# Side-chain swaps in a minibinder for a chalcone-flavonone isomerase family protein

The target is a chalcone-flavonone isomerase family protein from Polypodiidae.

Target sequence: MASLDQQERVHDFEALEVEGVPFAPSIVAPGSSKALVLGGAGDRGLEINGNYIKFTAIGIYVEEGVIPHLSPKLSGKTVEELCDKELLFEELLSAPFEKFVRVVFLVPLSGPQYSEKVLERIGVQALYTELQDEHKQQFLEIFKAESFPPRSSVLLSFSKEGLKVAFTKGNDIPEKPVAVIEDETFGEAVLATIIWKEGVSPAAKVSLAERLSKYF

Starting binder: GIEERIAELEAKMAAVEEEAKPVIARVIKIKNKMKKLEALGDDSKKIQDELDKTKAKLVKAKGKVFIVHMEENKIDLKIKKAEAELAAARQ

Computed backbone of the complex, before any changes:
Amino acid sequence: MASLDQQERVHDFEALEVEGVPFAPSIVAPGSSKALVLGGAGDRGLEINGNYIKFTAIGIYVEEGVIPHLSPKLSGKTVEELCDKELLFEELLSAPFEKFVRVVFLVPLSGPQYSEKVLERIGVQALYTELQDEHKQQFLEIFKAESFPPRSSVLLSFSKEGLKVAFTKGNDIPEKPVAVIEDETFGEAVLATIIWKEGVSPAAKVSLAERLSKYF
Amino acid sequence: GIEERIAELEAKMAAVEEEAKPVIARVIKIKNKMKKLEALGDDSKKIQDELDKTKAKLVKAKGKVFIVHMEENKIDLKIKKAEAELAAARQ
């Protein structure tokens, strides 16, 4: 018997704006037929000599179905509890639902600079230590000829099919990915650089905890 | 040996850190110029054109900071790996 709570789980995720970048409340990721909702958004930056310099704006999208999947374990926890011990992010990372991340560059960067940094962070986190070199090389090759002027995006889709990658120069989400790495674990390793311990955007993680926990 | 490699990497890090100082200083200088222009509260085309130019320079300068930061991190990771190898060899 469904509770009234489950009938009232019509989720109202508002759009967010980070550094002048609009993140739509819902999207269909490249190569997917599912609508995903904006779970959270935030910047990535670095404090230098008392100045916080922002390099990217990051939006994180999830299937709405992830919410009732997570609720049994996470209901009743504060945002601080969800973030301090990685409770939300451990469960989100392992949840068998599609996730999508849009990384918007606020400064120019080359494709090789971006992809090499991602692989370095995977190694530092040491959460995924047995990734295949073939998949790492595929990842580097996808970015080899790319350049990212300000306000362009890398689009990362995570599913059981693995990691799908796309690019856009604006706010539009292309219908198809430019590449697929057919390894779910490699996709999880890339996602972890964003949402796991020492992830690149603490602000986006707090945003996720605040927005998703409203419906646990 | 491993110790010589660590010393070489530390020297490279110090050199990159010295090269980073003017790059960071330029970001601060451009931000201060932008603050001065904004504080005028002047919507004239001349001032708005100068703001646009200054914003573009700031974006590029911040990009150079990001690149230098990535180089520093790369060297730091190599140092940490070499230090772990040295510790393992001394067990």
């Amino acid at each position: 018997m469904a509770s009234l709570d489950q009938q009232e789980r019509v989720h109202d995720f508002e759009a967010l704006e980070v550094e002048g970048v609009p993140f739509a409340p819902s999207i269909v990721a490249p190569g997917s037929s599912k609508a995903l909702v904006l779970g959270g958004a935030g910047d990535r930056g670095l404090e230098i000599n008392g100045n916080y310099i922002k390099f990217t704006a990051i939006g994180i999208y999830v299937e709405e179905g992830v919410i009732p999947h997570l609720s049994p374990k996470l209901s009743g926890k504060t945002v601080e509890e969800l973030c301090d011990k990685e409770l939300l992010f451990e469960e989100l990372l392992s949840a068998p639902f599609e996730k999508f991340v849009r990384v918007v560059f606020l400064v120019p960067l080359s494709g090789p600079q971006y992809s090499e940094k991602v692989l370095e962070r995977i190694g530092v986190q040491a959460l995924y230590t047995e990734l295949q070199d073939e998949h790492k090389q595929q990842f580097l090759e996808i970015f080899k000829a790319e350049s990212f002027p300000p306000r362009s995006s890398v689009l990362l889709s995570f599913s059981k099919e693995g990691l799908k990658v796309a690019f856009t120069k604006g706010n539009d989400i292309p219908e198809k990915p430019v590449a697929v790495i057919e390894d779910e674990t490699f996709g999880e390793a890339v996602l972890a650089t964003i949402i796991w311990k020492e992830g690149v955007s603490p602000a986006a993680k707090v945003s996720l905890a605040e927005r998703l926990s409203k419906y646990f | 040996g491993i110790e010589e490699r660590i010393a070489e990497l530390e020297a490279k890090m110090a050199a990159v850190e010295e090269e980073a100082k003017p790059v960071i200083a330029r970001v601060i200088k451009i931000k201060n110029k932008m603050k001065k222009l904004e504080a005028l509260g002047d919507d004239s085309k001349k001032i708005q054109d100068e703001l646009d130019k200054t914003k573009a320079k700031l974006v590029k300068a911040k990009g150079k900071v990001f690149i230098v930061h990535m180089e520093e991190n790369k060297i730091d990771l190599k140092i940490k790996k070499a230090e772990a190898e040295l510790a393992a060899a001394r067990q």

All structures and binding effects here are computed rather than measured.

## p.Phe66Leu

Problem: Binder Phe66, in helix 2, rests against target Arg44, Phe55, Val107 and Leu109. Evaluate p.Phe66Leu: is the predicted binder better, worse or equivalent?

Solution: Far better. This mutant becomes the incumbent, the design to build on and beat. Leucine keeps only the Phe55 and Leu109 contacts, but probably fits this hydrophobic patch more comfortably than a ring.

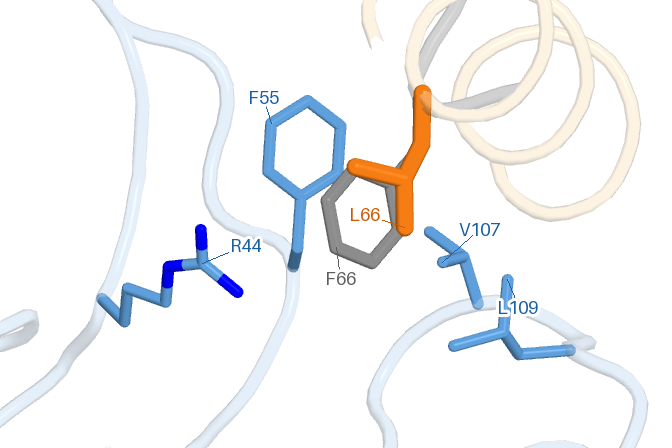
The p.Phe66Leu swap, old side chain gray and new orange, with target Arg44, Phe55, Val107 and Leu109 in blue. Each close-up shows one of several predicted models, with close polar atoms joined by dashes; the text goes by what most predictions agree on, which may be fewer bonds.

## p.Val59Met and p.Leu66Ile

Problem: In helix 2, binder Val59 touches target Pro150, and Leu66 touches target Phe55 and Leu109. Do these swaps weaken or strengthen the predicted grip?

Solution: They weaken it, so the incumbent stays. Met59 still meets Pro150, while Ile66 trades Leu109 for target Ile53. Isoleucine's branching near the backbone may fit poorly, though either swap could be responsible.

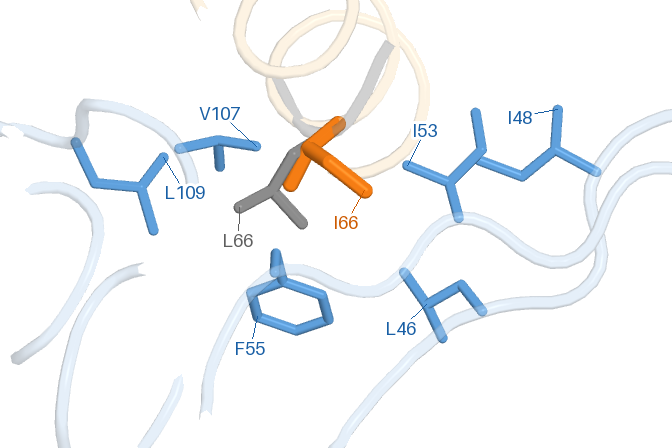
The p.Leu66Ile swap among target Ile53, Phe55, Val107 and Leu109.

## p.Val27Phe and p.Lys31Tyr

Problem: In helix 1, binder Val27 grazes target Ile53, and Lys31 grazes target Asn51 and Tyr52. Estimate whether the pair improves, impairs or maintains binding.

Solution: It likely maintains predicted binding, and neither swap is kept. Phe27 lies against Asn51 and Ile53, but Tyr31 finds no lasting partner. Binder Lys62 gains target Val107 while Leu66 loses target Leu109, so the changes may cancel.

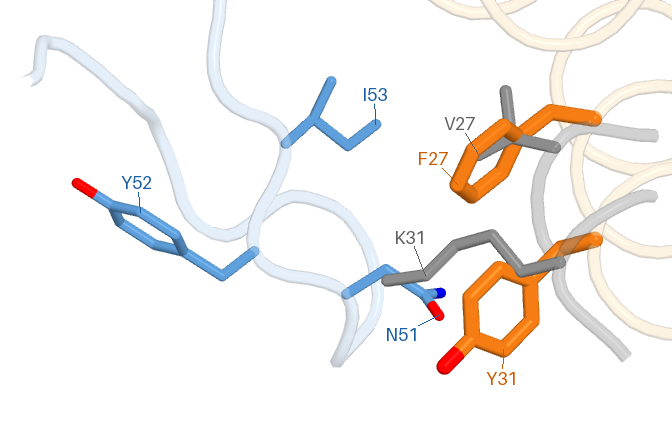
The p.Val27Phe and p.Lys31Tyr swaps beside target Asn51, Tyr52 and Ile53.

## p.Lys62Val, p.Gly63Met and p.Met70Glu

Problem: Along helix 2, binder Lys62 meets target Ile53, Gly63 skims target Val107 and Pro108, and Met70 meets target Gln113 and Lys117. What do these swaps do to predicted affinity?

Solution: They lower it sharply and are dropped. No reliable bound arrangement emerges. Methionine may crowd the space glycine leaves, and glutamate may forfeit nonpolar packing, but the effects cannot be separated.

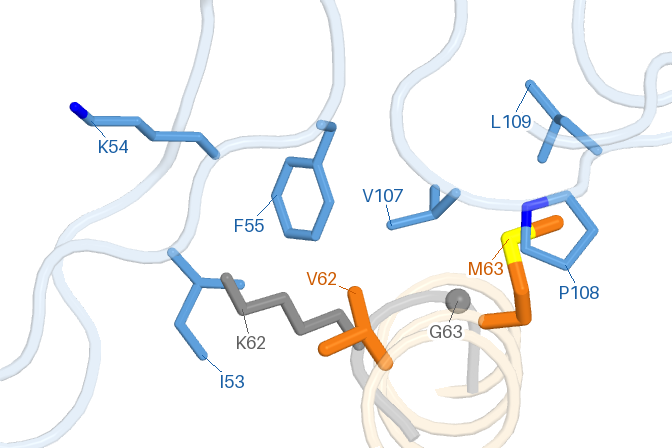
The p.Lys62Val and p.Gly63Met swaps overlaid on the incumbent's pose, near target Ile53, Val107 and Pro108.

## p.Val27Phe

Problem: Binder Val27 only brushes target Ile53. Evaluate p.Val27Phe alone: is the predicted binder better, worse or equivalent?

Solution: Worse, so valine stays. Here Phe27 makes no persistent contact. Target Ile48 passes from binder Ile24 to Val65 and His69, and His69 leaves target Leu46. In this background, the ring may shift how the binder sits.

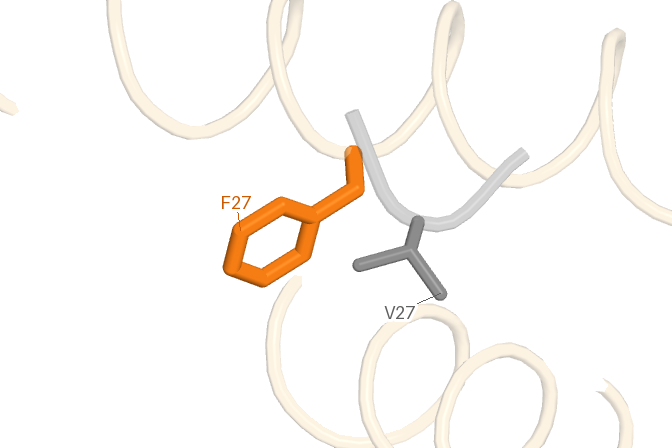
The p.Val27Phe swap, with the old binder overlaid on the new pose and no target residue near enough to draw.

## p.Leu66Tyr

Problem: Binder Leu66 nestles against target Phe55 and Leu109. Does tyrosine weaken or strengthen the modelled grip?

Solution: It weakens it greatly, and leucine stays. Tyr66 touches target Phe55, Val107 and Leu109 and hydrogen-bonds to Arg44. With phenylalanine also trailing leucine, aromatic bulk seems to cost more here than extra contacts repay.

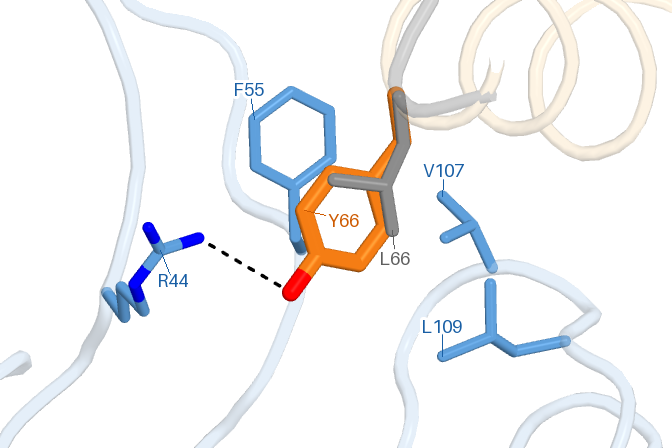
The p.Leu66Tyr swap with target Arg44, Phe55, Val107 and Leu109.

## p.Ile28Met and p.Asn73Asp

Problem: Binder Ile28, in helix 1, contacts target Asn51, while Asn73, in helix 2, grazes target Lys117 and Glu120. Estimate whether the pair improves, impairs or maintains binding.

Solution: It likely improves predicted binding, and both swaps join the incumbent. Met28 keeps the Asn51 contact. Asp73 forms a salt bridge with Lys117, which may outweigh repulsion from nearby Glu120, although neither swap is tested alone.

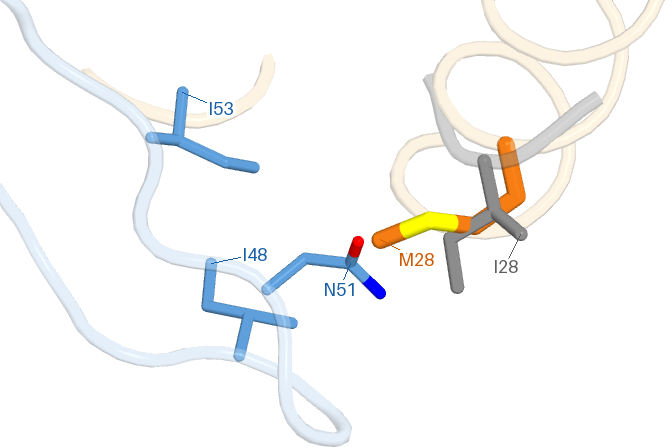
The p.Ile28Met swap near target Ile48, Asn51 and Ile53.

## p.Leu66Gly, p.Asp73Glu and p.Leu77Gly

Problem: In helix 2, binder Leu66 touches target Phe55 and Leu109, Asp73 pairs with target Lys117, and Leu77 meets target Glu120 and Val124. What happens to predicted affinity?

Solution: It falls steeply, with no dependable placement on the target, and the incumbent stands. The glycines probably remove packing and loosen the helix, while glutamate's share is unknown.

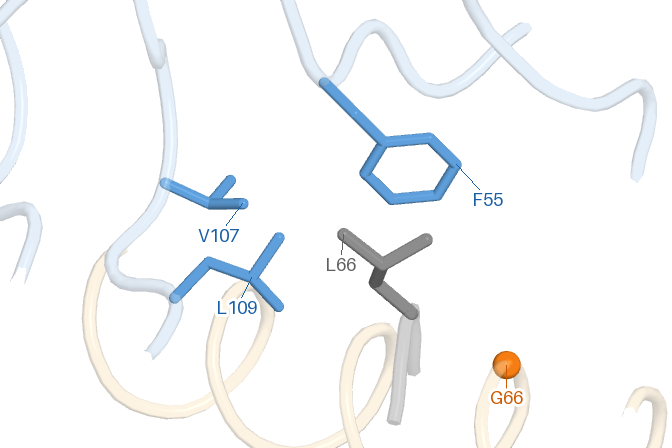
The p.Leu66Gly swap overlaid on the incumbent's pose, with target Phe55, Val107 and Leu109.

## p.Val27Phe, p.Lys60Leu and p.Lys74Ile

Problem: Binder Val27 brushes target Ile53. In helix 2, Lys60 has no regular partner and Lys74 forms a salt bridge with target Glu116. Is this mutant predicted to bind better, worse or equivalently?

Solution: Better, and all three swaps carry forward. Phe27 meets target Asn51 and Ile53, Leu60 grazes target Pro108, and Ile74 lies against target Glu120 and Arg121. Binder Lys62 and Leu66 gain target Val107, and Val65 gains target Phe55, while Asp73 leaves target Lys117 and Glu120. Broader nonpolar packing may explain the gain, but no single swap can claim it.

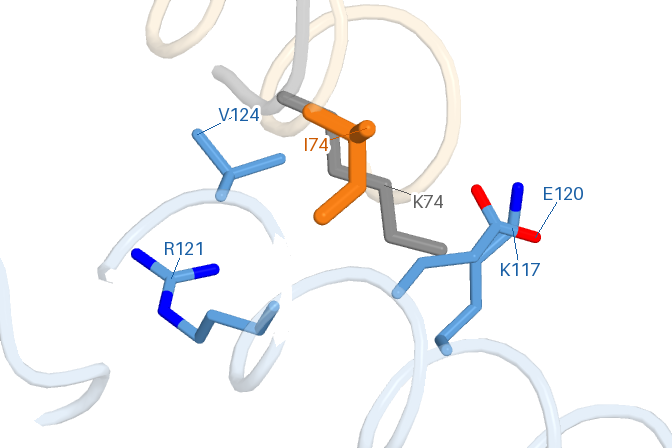
The p.Lys74Ile swap, old binder overlaid on the new pose, with target Lys117, Glu120, Arg121 and Val124.

## p.Lys78Arg

Problem: Binder Lys78, in helix 2, leans on target Val124. Does arginine weaken or strengthen the predicted grip?

Solution: It weakens it greatly, so lysine stays. Arg78 keeps Val124 and adds a salt bridge to target Glu120. Neighboring binder residues also gain contacts, though Phe27 loses target Asn51. The contacts do not explain so large a drop.

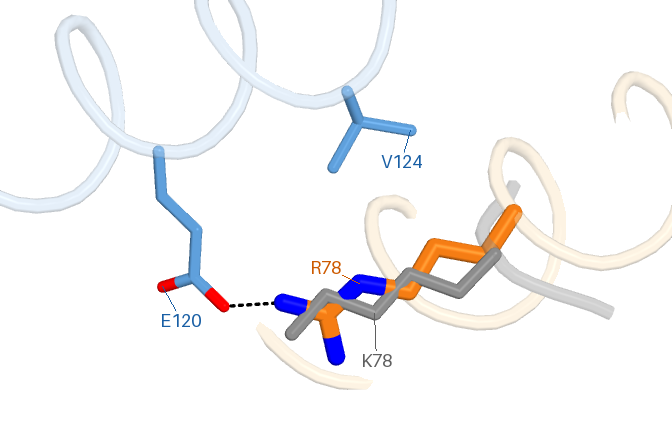
The p.Lys78Arg swap with target Glu120 and Val124.

## p.His69Pro and p.Ile74Lys

Problem: In helix 2, binder His69 touches target Leu46 and Phe55, and Ile74 touches target Glu120 and Arg121. Estimate whether these swaps improve, impair or maintain binding.

Solution: They likely impair predicted binding severely, and neither is kept. The model finds no convincing complex. Proline probably disrupts the helix, and lysine may give up isoleucine's packing.

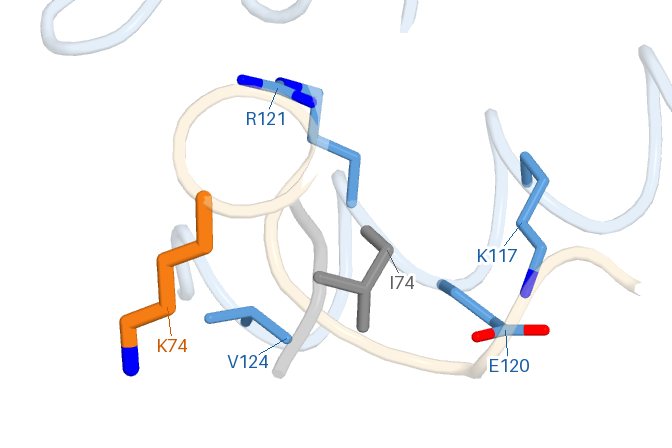
The p.Ile74Lys swap overlaid on the incumbent's pose, near target Glu120 and Arg121.

## p.Val59Leu

Problem: Binder Val59 sits against target Pro150. What does leucine do to computed affinity?

Solution: It lowers it markedly, and valine stays. Leu59 still meets Pro150 and helix 2 gains contacts, but binder Ile24 and Phe27 lose target Ile48, Asn51 and Ile53. The longer side chain may tilt helix 1 away.

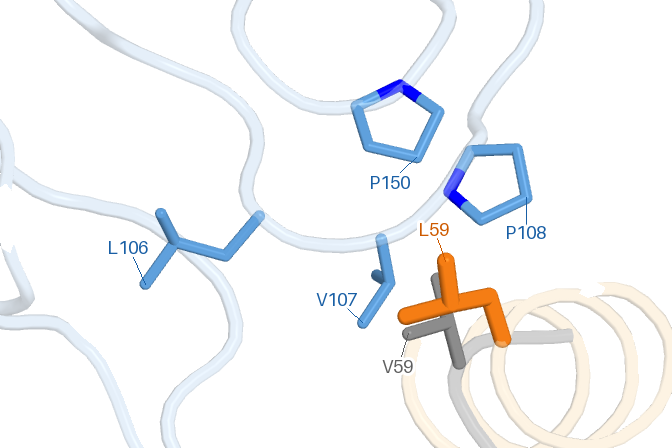
The p.Val59Leu swap with target Leu106, Val107, Pro108 and Pro150.

## p.Leu60His

Problem: Binder Leu60 just reaches target Pro108. Evaluate p.Leu60His: is the predicted binder better, worse or equivalent?

Solution: About equivalent, so the incumbent remains. Histidine rests more fully on Pro108, suggesting that this peripheral contact adds little.

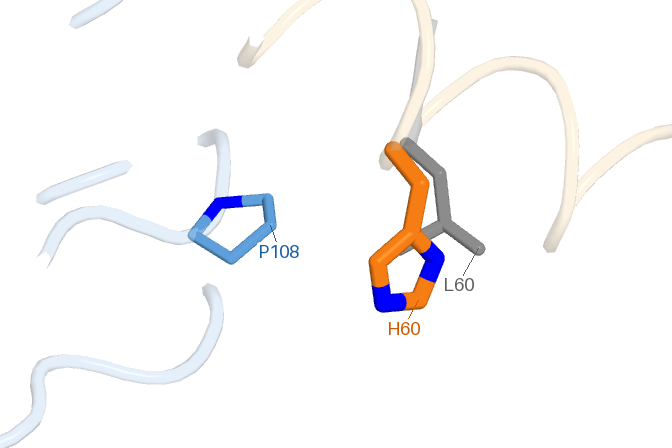
The p.Leu60His swap beside target Pro108.

## p.Gly63Leu, p.Val65Ile and p.Asp73Pro

Problem: In helix 2, binder Gly63 skims target Val107 and Pro108, Val65 meets target Phe55, and Asp73 now forms salt bridges with target Arg44 and Arg121. Does the expected grip weaken or strengthen?

Solution: It weakens drastically, no trustworthy pose emerges, and the mutant is dropped. Proline removes the charge and probably distorts the helix, while the larger residues at 63 and 65 may add crowding.

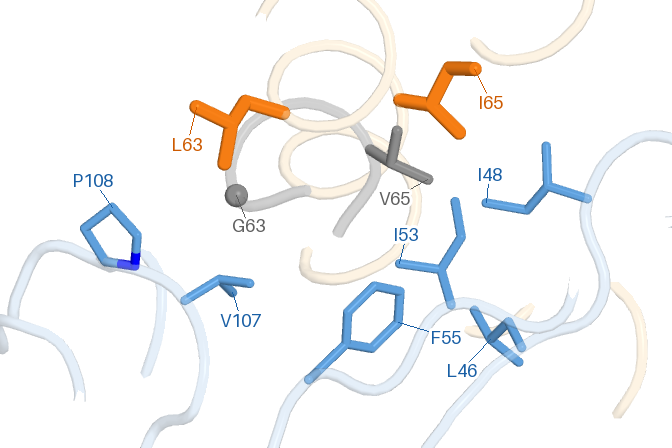
The p.Val65Ile and p.Gly63Leu swaps near target Phe55, Val107 and Pro108.

## p.Lys31Asn, p.Val59Ile and p.Met70Tyr

Problem: Binder Lys31 lies along target Asn51 and hydrogen-bonds to it, Val59 meets target Pro150, and Met70 meets target Leu109 and Lys117. Estimate whether the trio improves, impairs or maintains binding.

Solution: It likely impairs predicted binding heavily, and the incumbent holds. Each position keeps its partners, and Tyr70 adds a hydrogen bond to target Arg44. However, binder Val65 and His69 lose target Phe55, and Leu66 loses target Val107. Added bulk at 59 or 70 may unseat the central packing.

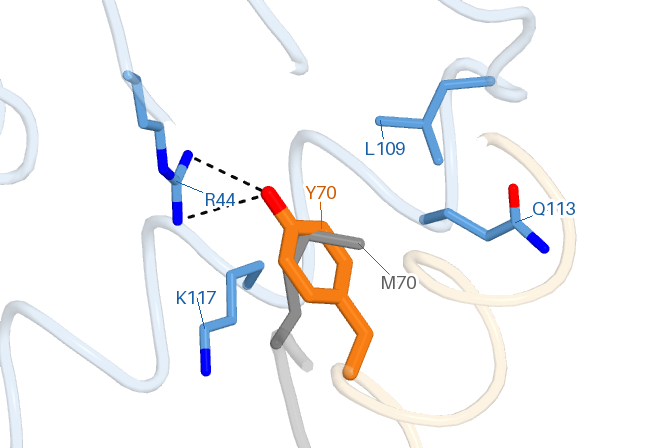
The p.Met70Tyr swap with target Arg44, Leu109, Gln113 and Lys117.

## p.Leu77Thr

Problem: Binder Leu77 now touches target Glu198. What does threonine do to predicted affinity?

Solution: It lowers it sharply, so leucine stays. Thr77 hydrogen-bonds to target Arg121 and touches Val124. Binder Ile24 and Phe27 lose their partners as Met13 and Glu17 reach target Leu46 and Ile48, suggesting a less favorable seating of helix 1.

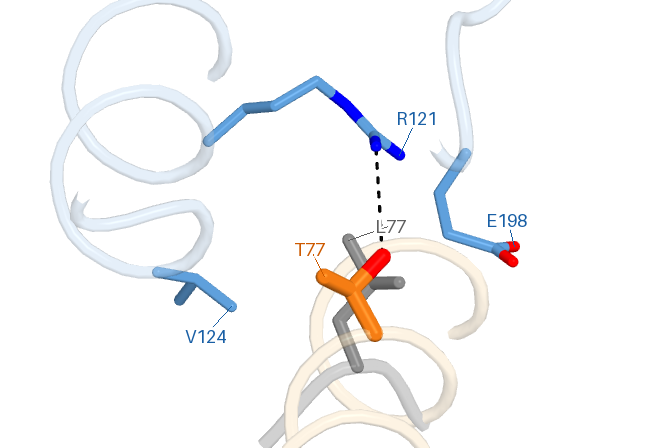
The p.Leu77Thr swap with target Arg121, Val124 and Glu198.

## The final design and what the target wants

The best design carries p.Val27Phe, p.Ile28Met, p.Lys60Leu, p.Phe66Leu, p.Asn73Asp and p.Lys74Ile. It is predicted to bind far better than the start, through a confidently modelled interface.

Final binder: GIEERIAELEAKMAAVEEEAKPVIARFMKIKNKMKKLEALGDDSKKIQDELDKTKAKLVLAKGKVLIVHMEEDIIDLKIKKAEAELAAARQ

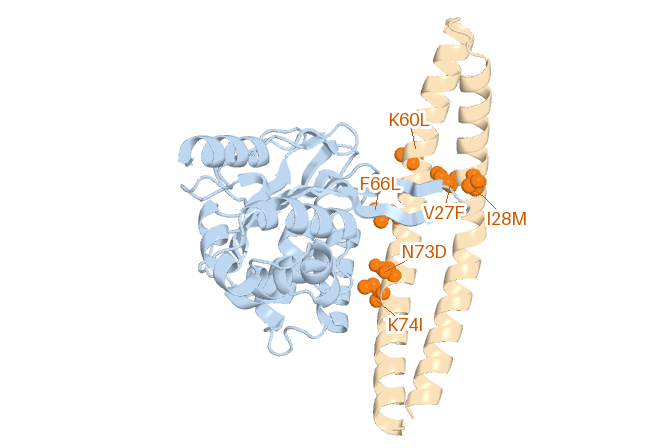
The final complex, target pale blue and binder pale orange, with side chains that differ from the start as orange spheres.

The predictions favor moderately sized nonpolar side chains along binder helix 2. The clearest cases are Leu66 against target Phe55, Val107 and Leu109, Val59 against target Pro150, and Leu77 beside target Glu198. Lysine outranks arginine at binder position 78, while 60 accepts leucine or histidine.

Combined swaps give more tentative support to a small Gly63, a flexible Met70, an acidic Asp73 facing the target's basic residues, and a nonpolar Ile74 along target Glu120 and Arg121. In helix 1, Ile24, Phe27, Met28 and Lys31 cover the target from Ile48 to Ile53, though Phe27 appears to depend on accompanying swaps.

The predictions disfavor aromatic rings at 66, extra bulk at 59 and mutants that put new glycines or prolines into helix 2. They also suggest that an added hydrogen bond or salt bridge is a poor trade when the surrounding packing suffers.